Side-chain edits in a nanobody against a DUF4974 protein

The target is a DUF4974 domain-containing protein from Sphingobacteriaceae: MKVFNQEEHLSVINAPSTLHPDVMISVFKTNVCSLVDAQSILRFLYKKYPDGMFNFDLEDHDRVFRIAYHQDIISDVVTILKERNFMCEIL

The starting binder is a nanobody (VHH) of 116 residues: QLQLVESGGGLVQAGGSLRLSCTASGSYWLMGWFRQGPGKEREFVAYIISRTGNTYYADSVKGRFTISRDNAKNTLYLQMNSLKSEDTAVYYCAAIDPGIEMLDVWGKGTRVTVSS

Structure prediction before any mutation:
Amino acid sequence: MKVFNQEEHLSVINAPSTLHPDVMISVFKTNVCSLVDAQSILRFLYKKYPDGMFNFDLEDHDRVFRIAYHQDIISDVVTILKERNFMCEIL
Amino acid sequence: QLQLVESGGGLVQAGGSLRLSCTASGSYWLMGWFRQGPGKEREFVAYIISRTGNTYYADSVKGRFTISRDNAKNTLYLQMNSLKSEDTAVYYCAAIDPGIEMLDVWGKGTRVTVSS
């Protein structure tokens, strides 16, 4: 498993990418702690948002979830996780 | 080593065509072209999503420019047709690395000059 930089984790906030003004990168604290649950959520998100980028850091103590997309999908992503009984809080 | 190398810039007359290339040394979520004209801020031109192949264009280039990718060569292309003097700029290849930090990666740029 790769070592993650905790300072970068703490400094990551919701910000648009410098590549495109509409590309948004958002970071969440979650309680998703199993690979099976993460893979199920990712499968659904990539079906709904095939152009997006989604990843979980299950080794992080906050179980960080990252999204990037060319439109604001924060509310929908939060709803998707909450409907599956997971906590999802923007960092 | 994560690098993007552009080529294909040059001098072209208005109404002409030019094709830019960008060779990448890795995998990216998103790759695209940006440009900076004299005295102007850097602006978005086009990008392509690696996973889907879906493309997006700035309004100023729609119908004239086409972005494409050759997966076997890991090479991004920008076909520029019906060039205007307003297209004069340094063109940059750029990508978002899908790593933990989602870093932007930029090439050094290739100059395109459109003469009237």

The site spans strands and loops of the target. The strands present hydrophobic Ile25, Met53 and Ala68, along with polar Asn55, Asp57 and Arg66. One loop supplies Ser17, Thr18, Leu19 and His20, and another Pro50, Asp51 and Gly52. Nothing here is measured in a lab: every structure is predicted, and every effect is judged by computation. Each mutant is made from, and compared with, the current lead, meaning the best binder design so far.

We begin with N54D. Binder Asn54 lies against target Asp51 and hydrogen-bonds to it. Predicted binding is reduced, and the mutant cannot be placed reliably on the target. Aspartate lacks the amide's hydrogen-bond donor, and its negative charge probably repels the target's carboxylate.

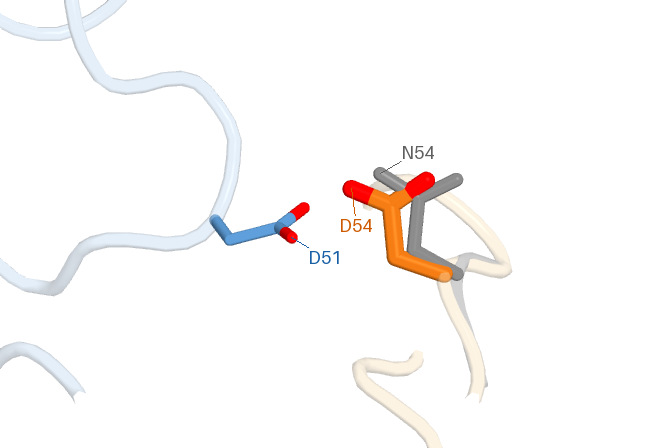
N54D laid onto the earlier pose beside target Asp51, with the old side chain gray, the new one orange and target residues blue. Dashes in these pictures mark polar contacts in a single prediction; some don't hold up in repeat predictions, and the text doesn't count them.

D104E lengthens binder Asp104, which hydrogen-bonds to target Thr18 and touches Leu19. The modelled interface improves greatly, and this mutant becomes the current lead. Glutamate keeps those contacts and adds hydrogen bonds to target Ser17 and the Thr18 backbone. The binder also shifts, bringing its Ile100 against target Asp57 and its Met102 against target Arg66 and Ile67. The extra methylene probably lets the carboxylate reach the loop while neighbouring residues settle onto the strands.

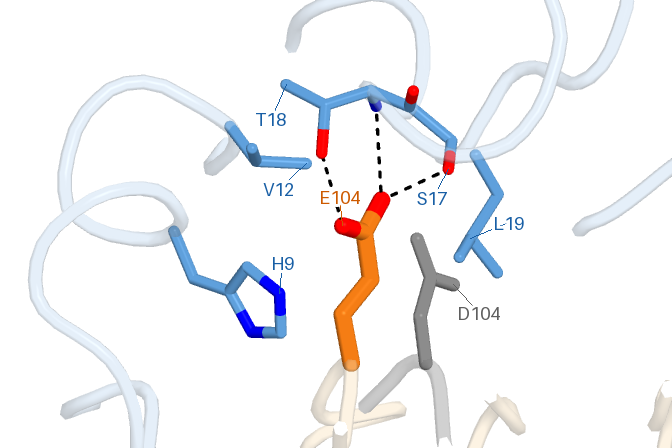
D104E with target Ser17, Thr18 and Leu19.

W29M replaces binder Trp29, which contacts target Val23, Gly52, Met53, Ala68 and Tyr69 and hydrogen-bonds to the Asp51 backbone. The mutant is predicted to bind far more weakly. No dependable binding arrangement emerges, presumably because flexible methionine offers neither the indole's broad face nor its NH donor.

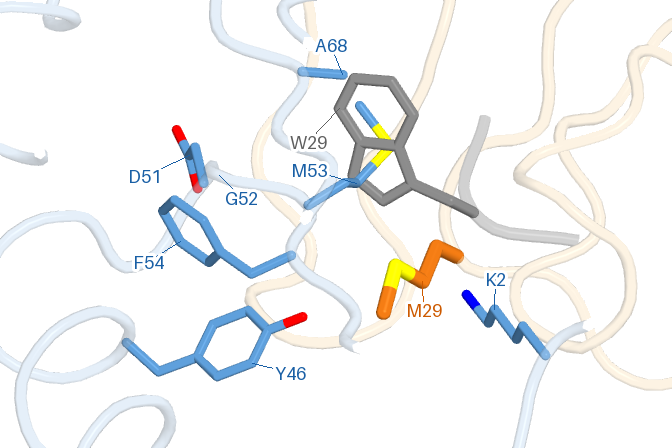
W29M with target Asp51, Gly52, Met53 and Ala68.

P98A changes binder Pro98, which rests on target Met53. Predicted binding is much improved, so the current lead now carries D104E+P98A. Alanine touches the same methionine, while binder Tyr47 eases away from target His20 and binder Glu104 loses its bond to the target's Thr18 backbone. These contacts do not explain the gain. A small residue free of proline's backbone constraint may simply fit the loop better.

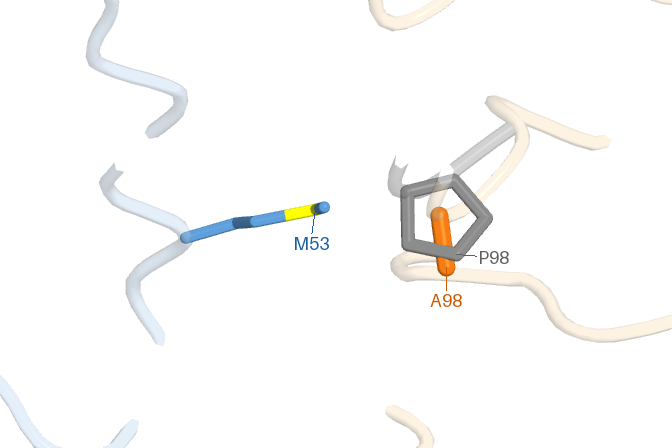
P98A beside target Met53.

W29F puts phenylalanine where binder Trp29 covers the patch around target Met53 and bonds to the Asp51 backbone. The modelled interface deteriorates sharply. The ring still meets target Gly52, Met53 and Ala68, but loses Val23, Tyr69 and the hydrogen bond. Binder Ile49 and Tyr56 also release target His70, and binder Ile96 leaves target Ile25. Aromatic character alone appears insufficient.

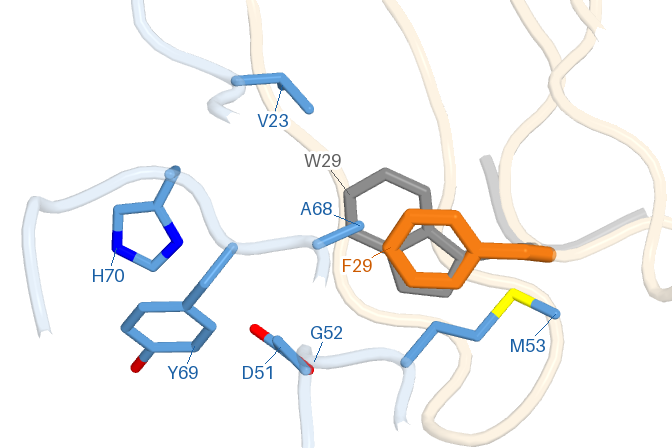
W29F with target Val23, Gly52, Met53, Ala68 and Tyr69.

W29L offers leucine to the same largely hydrophobic patch under binder Trp29. This is predicted to weaken binding greatly. Leucine reaches only target Met53, and the binder moves, gaining contacts with target Met53 and Asn55 but losing those with His70. A compact aliphatic group probably covers too little surface to hold the original arrangement.

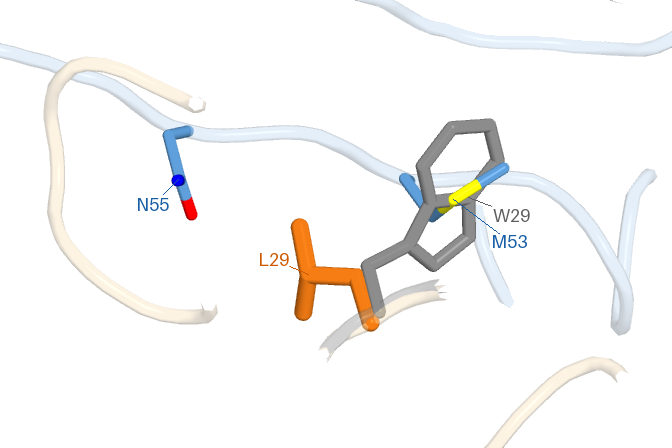
W29L with target Met53 and Asn55, the old binder laid onto the new pose.

T52A trims binder Thr52, which touches target Pro50 and Asp51 and hydrogen-bonds to the latter. The mutant is predicted to bind more weakly. In a shifted pose, alanine touches only target Asp51, with no hydrogen bond, and binder Tyr56 loses its own bond to that aspartate. The threonine hydroxyl seems to support a wider polar network.

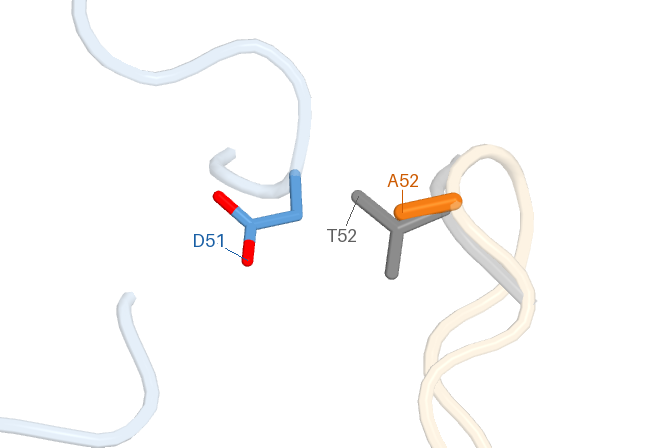
T52A beside target Asp51, the old binder laid onto the new pose.

I96S substitutes serine for binder Ile96, which bridges target Leu19 and Ile25. Predicted binding is greatly reduced. Serine only grazes target Leu19, and the repositioned binder loses contacts with target Tyr69 and His70, though it gains one with Pro21. A small polar group likely leaves this hydrophobic space underfilled.

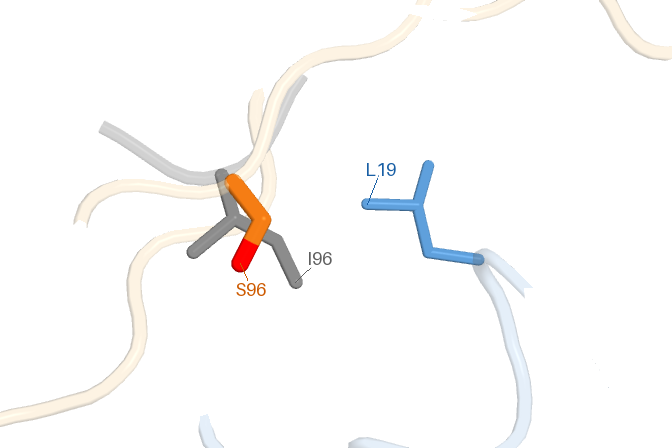
I96S beside target Leu19, the old binder laid onto the new pose.

Y47R alters binder Tyr47, which lightly brushes target His20, Val23 and His70. The modelled interface deteriorates markedly. Arginine forms a salt bridge with target Asp22, but the pose changes. Despite new contacts along that loop, binder Phe44 leaves target His20, binder Ile49 leaves target His70, and binder Asn54 loses its bond to target Asp51. The charge pair apparently does not repay the rearrangement.

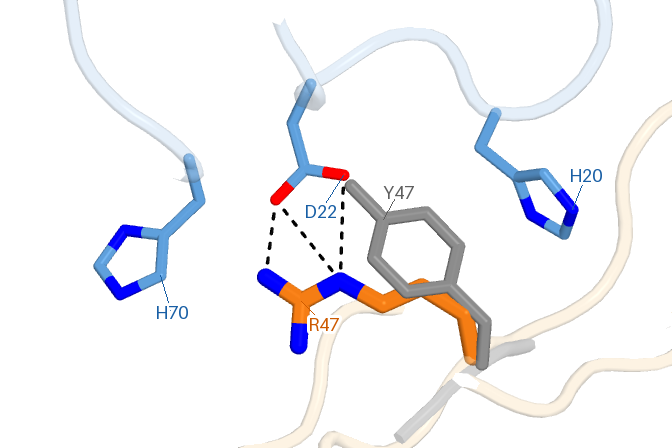
Y47R with target His20, Asp22 and His70, the old binder laid onto the new pose.

I100P acts on binder Ile100, which lies against target Asn55 and Asp57 and bonds to Asn55 through its own backbone. The edit is predicted to weaken binding. The binder shifts, and the proline backbone bonds to target Arg66 instead. Proline has no backbone NH and restricts loop shape, either of which could cost the earlier contacts.

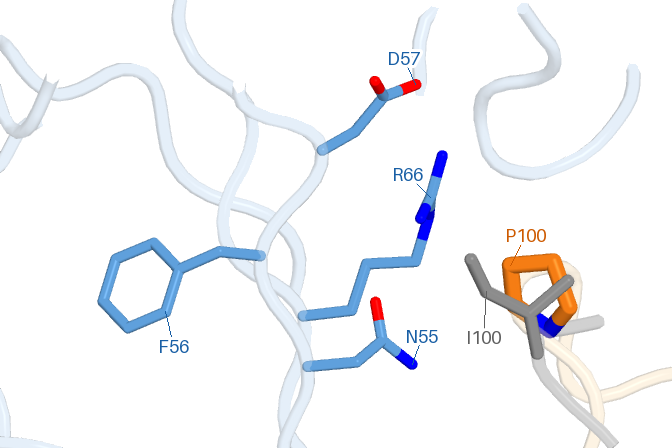
I100P with target Asn55, Phe56, Asp57 and Arg66.

E104L replaces binder Glu104, which in the current lead touches target Leu19 and hydrogen-bonds to Thr18 and the Leu19 backbone. Predicted binding is reduced. Leucine finds no lasting partner on the target, suggesting that this position is held by hydrogen bonds more than by hydrophobic contact.

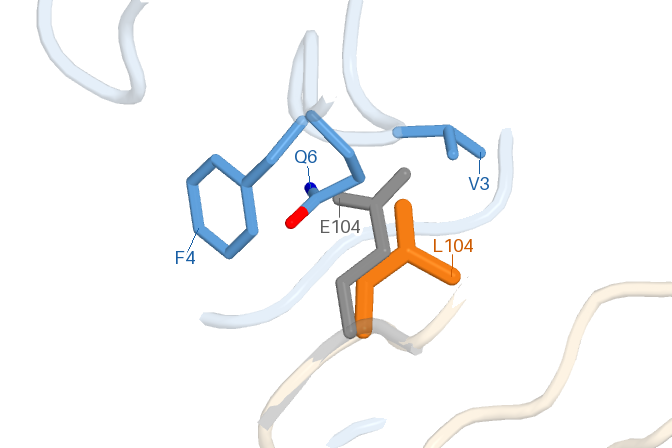
E104L with target Val3, Phe4 and Gln6, the old binder laid onto the new pose.

W29V puts valine in place of binder Trp29, whose rings stretch across target Val23, Met53 and Tyr69. The mutant is predicted to bind much more weakly. Its placement on the target is uncertain, but a short, branched side chain probably cannot span the patch.

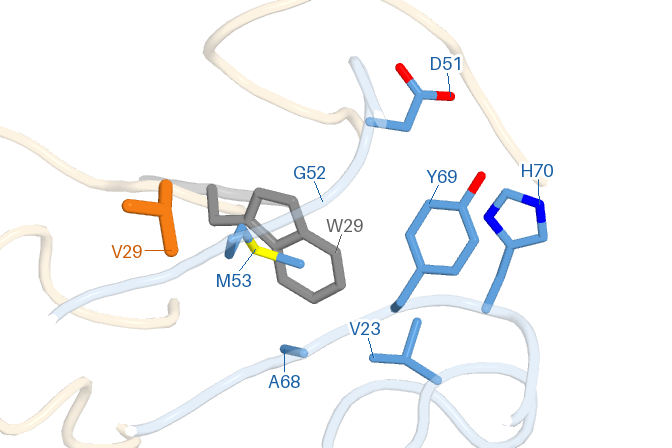
W29V with target Val23, Asp51, Met53 and Tyr69.

L30F enlarges binder Leu30, which has only glancing contact with target Leu19 and Val23. The modelled interface deteriorates. Phenylalanine sits more fully against both, so the contacts alone do not account for the result. The ring may be too bulky for the space.

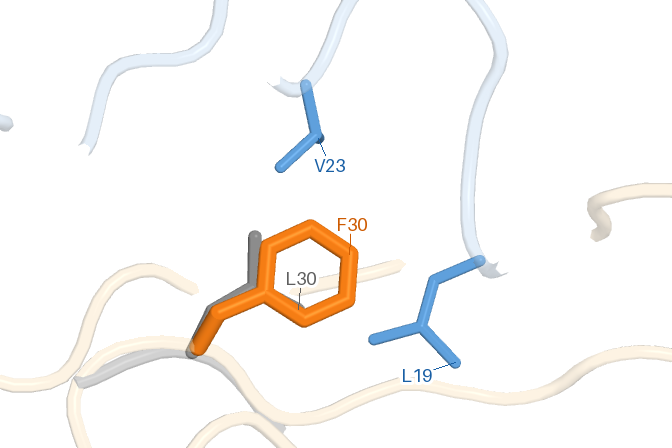
L30F with target Leu19 and Val23.

W29Y tries tyrosine for binder Trp29, which pairs hydrophobic contact around target Met53 with a bond to the Asp51 backbone. Predicted binding is sharply reduced. Tyrosine keeps that bond and touches target Gly52, Met53 and Ala68, yet misses Val23 and Tyr69. As with phenylalanine, the binder loses target His70, and its Ile96 leaves target Ile25. The indole's size and shape therefore seem to matter beyond its hydrogen bond.

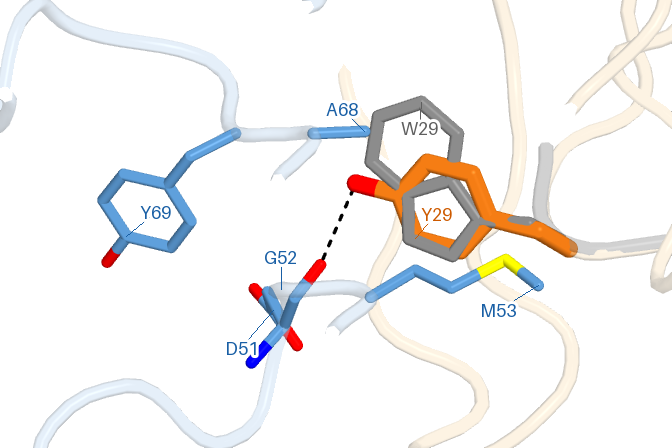
W29Y with target Asp51, Gly52, Met53 and Ala68, the old binder laid onto the new pose.

M102I changes binder Met102, which reaches target Ile25, Met53, Phe54, Arg66, Ile67 and Ala68. This is predicted to weaken binding. Isoleucine retains only target Ile25, Met53 and Arg66, and as the pose shifts, binder Ile100 loses its backbone bond to target Asn55. A shorter, branched chain probably cannot follow methionine's path across the strands.

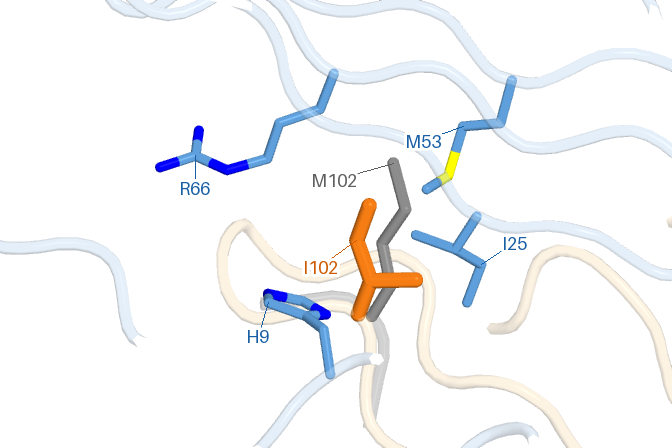
M102I with target Ile25, Met53 and Arg66, the old binder laid onto the new pose.

M102R places arginine where binder Met102 lies across those same target strands. The mutant is predicted to bind more weakly. Arginine touches just target Ile25 and Met53, and binder Ile100 loses its bond to target Asn55 and its contact with Asp57. Length alone seems insufficient, and a positive charge may sit poorly on a hydrophobic surface beside target Arg66.

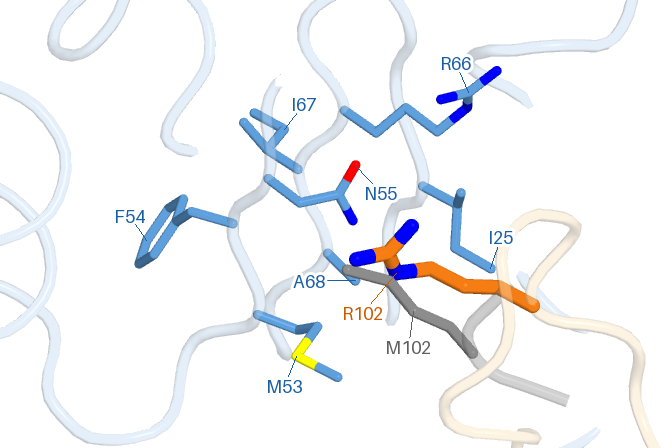
M102R with target Ile25, Met53, Asn55 and Arg66.

A98M extends binder Ala98, which touches target Met53. The modelled interface deteriorates greatly. Methionine keeps that partner, and binder Tyr47 regains target His20, so no lost contact explains the drop. Taken with the proline comparison, this suggests that the position favors a small side chain.

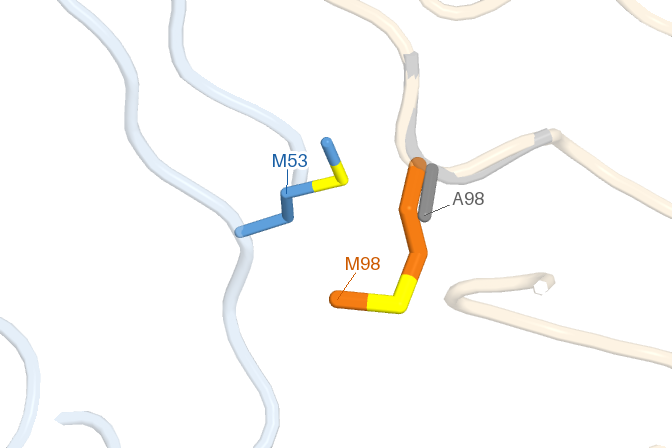
A98M beside target Met53, the old binder laid onto the new pose.

I96L swaps binder Ile96, which contacts target Leu19 and Ile25, for its isomer. Predicted binding is much reduced. Leucine keeps both partners, while binder Ile49 loses target His70. That hardly explains so large an effect, though the position of the branch may influence how the binder seats.

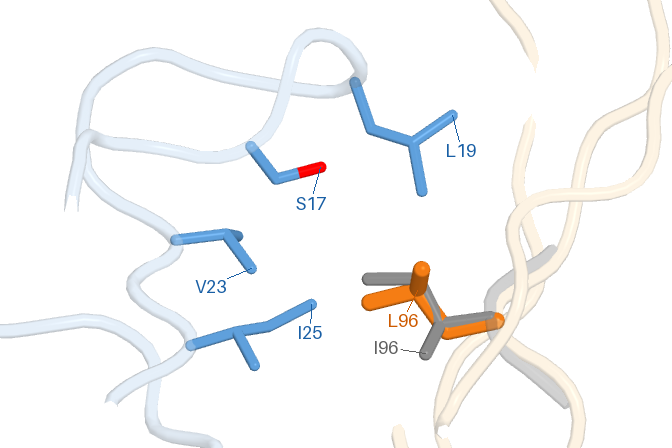
I96L with target Ser17, Leu19, Val23 and Ile25.

The best design overall is D104E+P98A, which has a confidently modelled interface and is predicted to bind far more tightly than the start: QLQLVESGGGLVQAGGSLRLSCTASGSYWLMGWFRQGPGKEREFVAYIISRTGNTYYADSVKGRFTISRDNAKNTLYLQMNSLKSEDTAVYYCAAIDAGIEMLEVWGKGTRVTVSS

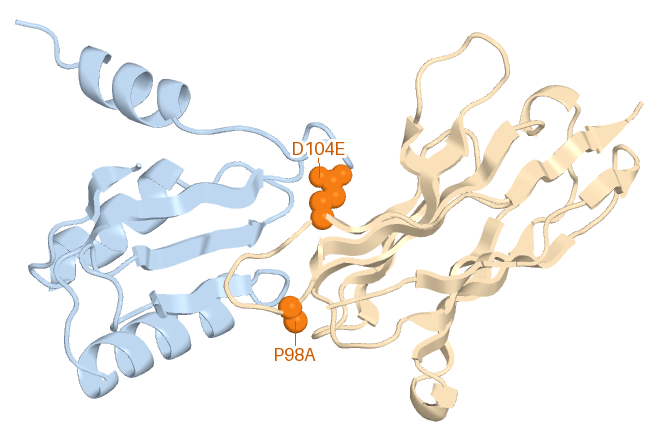
The whole final complex, target pale blue and binder pale orange, with the D104E+P98A side chains as orange spheres.

Against this target, the predictions favor closely fitted hydrophobic side chains over the strands. The binder does best with tryptophan at 29 for broad coverage and a hydrogen bond to the target backbone, isoleucine at 96 between target Leu19 and Ile25, unbranched, neutral methionine at 102, and small alanine at 98. Binder Ile100 extends the interface to target Asn55 and Asp57. Binder Phe34 and Trp106 meet target Leu19, and binder Phe44 meets target His20, although no mutant tests these positions.

At the loops, the predictions favor hydrogen-bonding partners: neutral donors at binder positions 52, 54 and 56 around target Asp51, and glutamate at 104 to reach target Thr18 and the Leu19 backbone. They argue against a negative charge facing target Asp51, removing the polar groups at binder positions 52 or 104, added bulk at 30 or 98, proline at 100, and arginine at 47 or 102. Even conservative replacements of binder Trp29 or Ile96 carry a large predicted cost.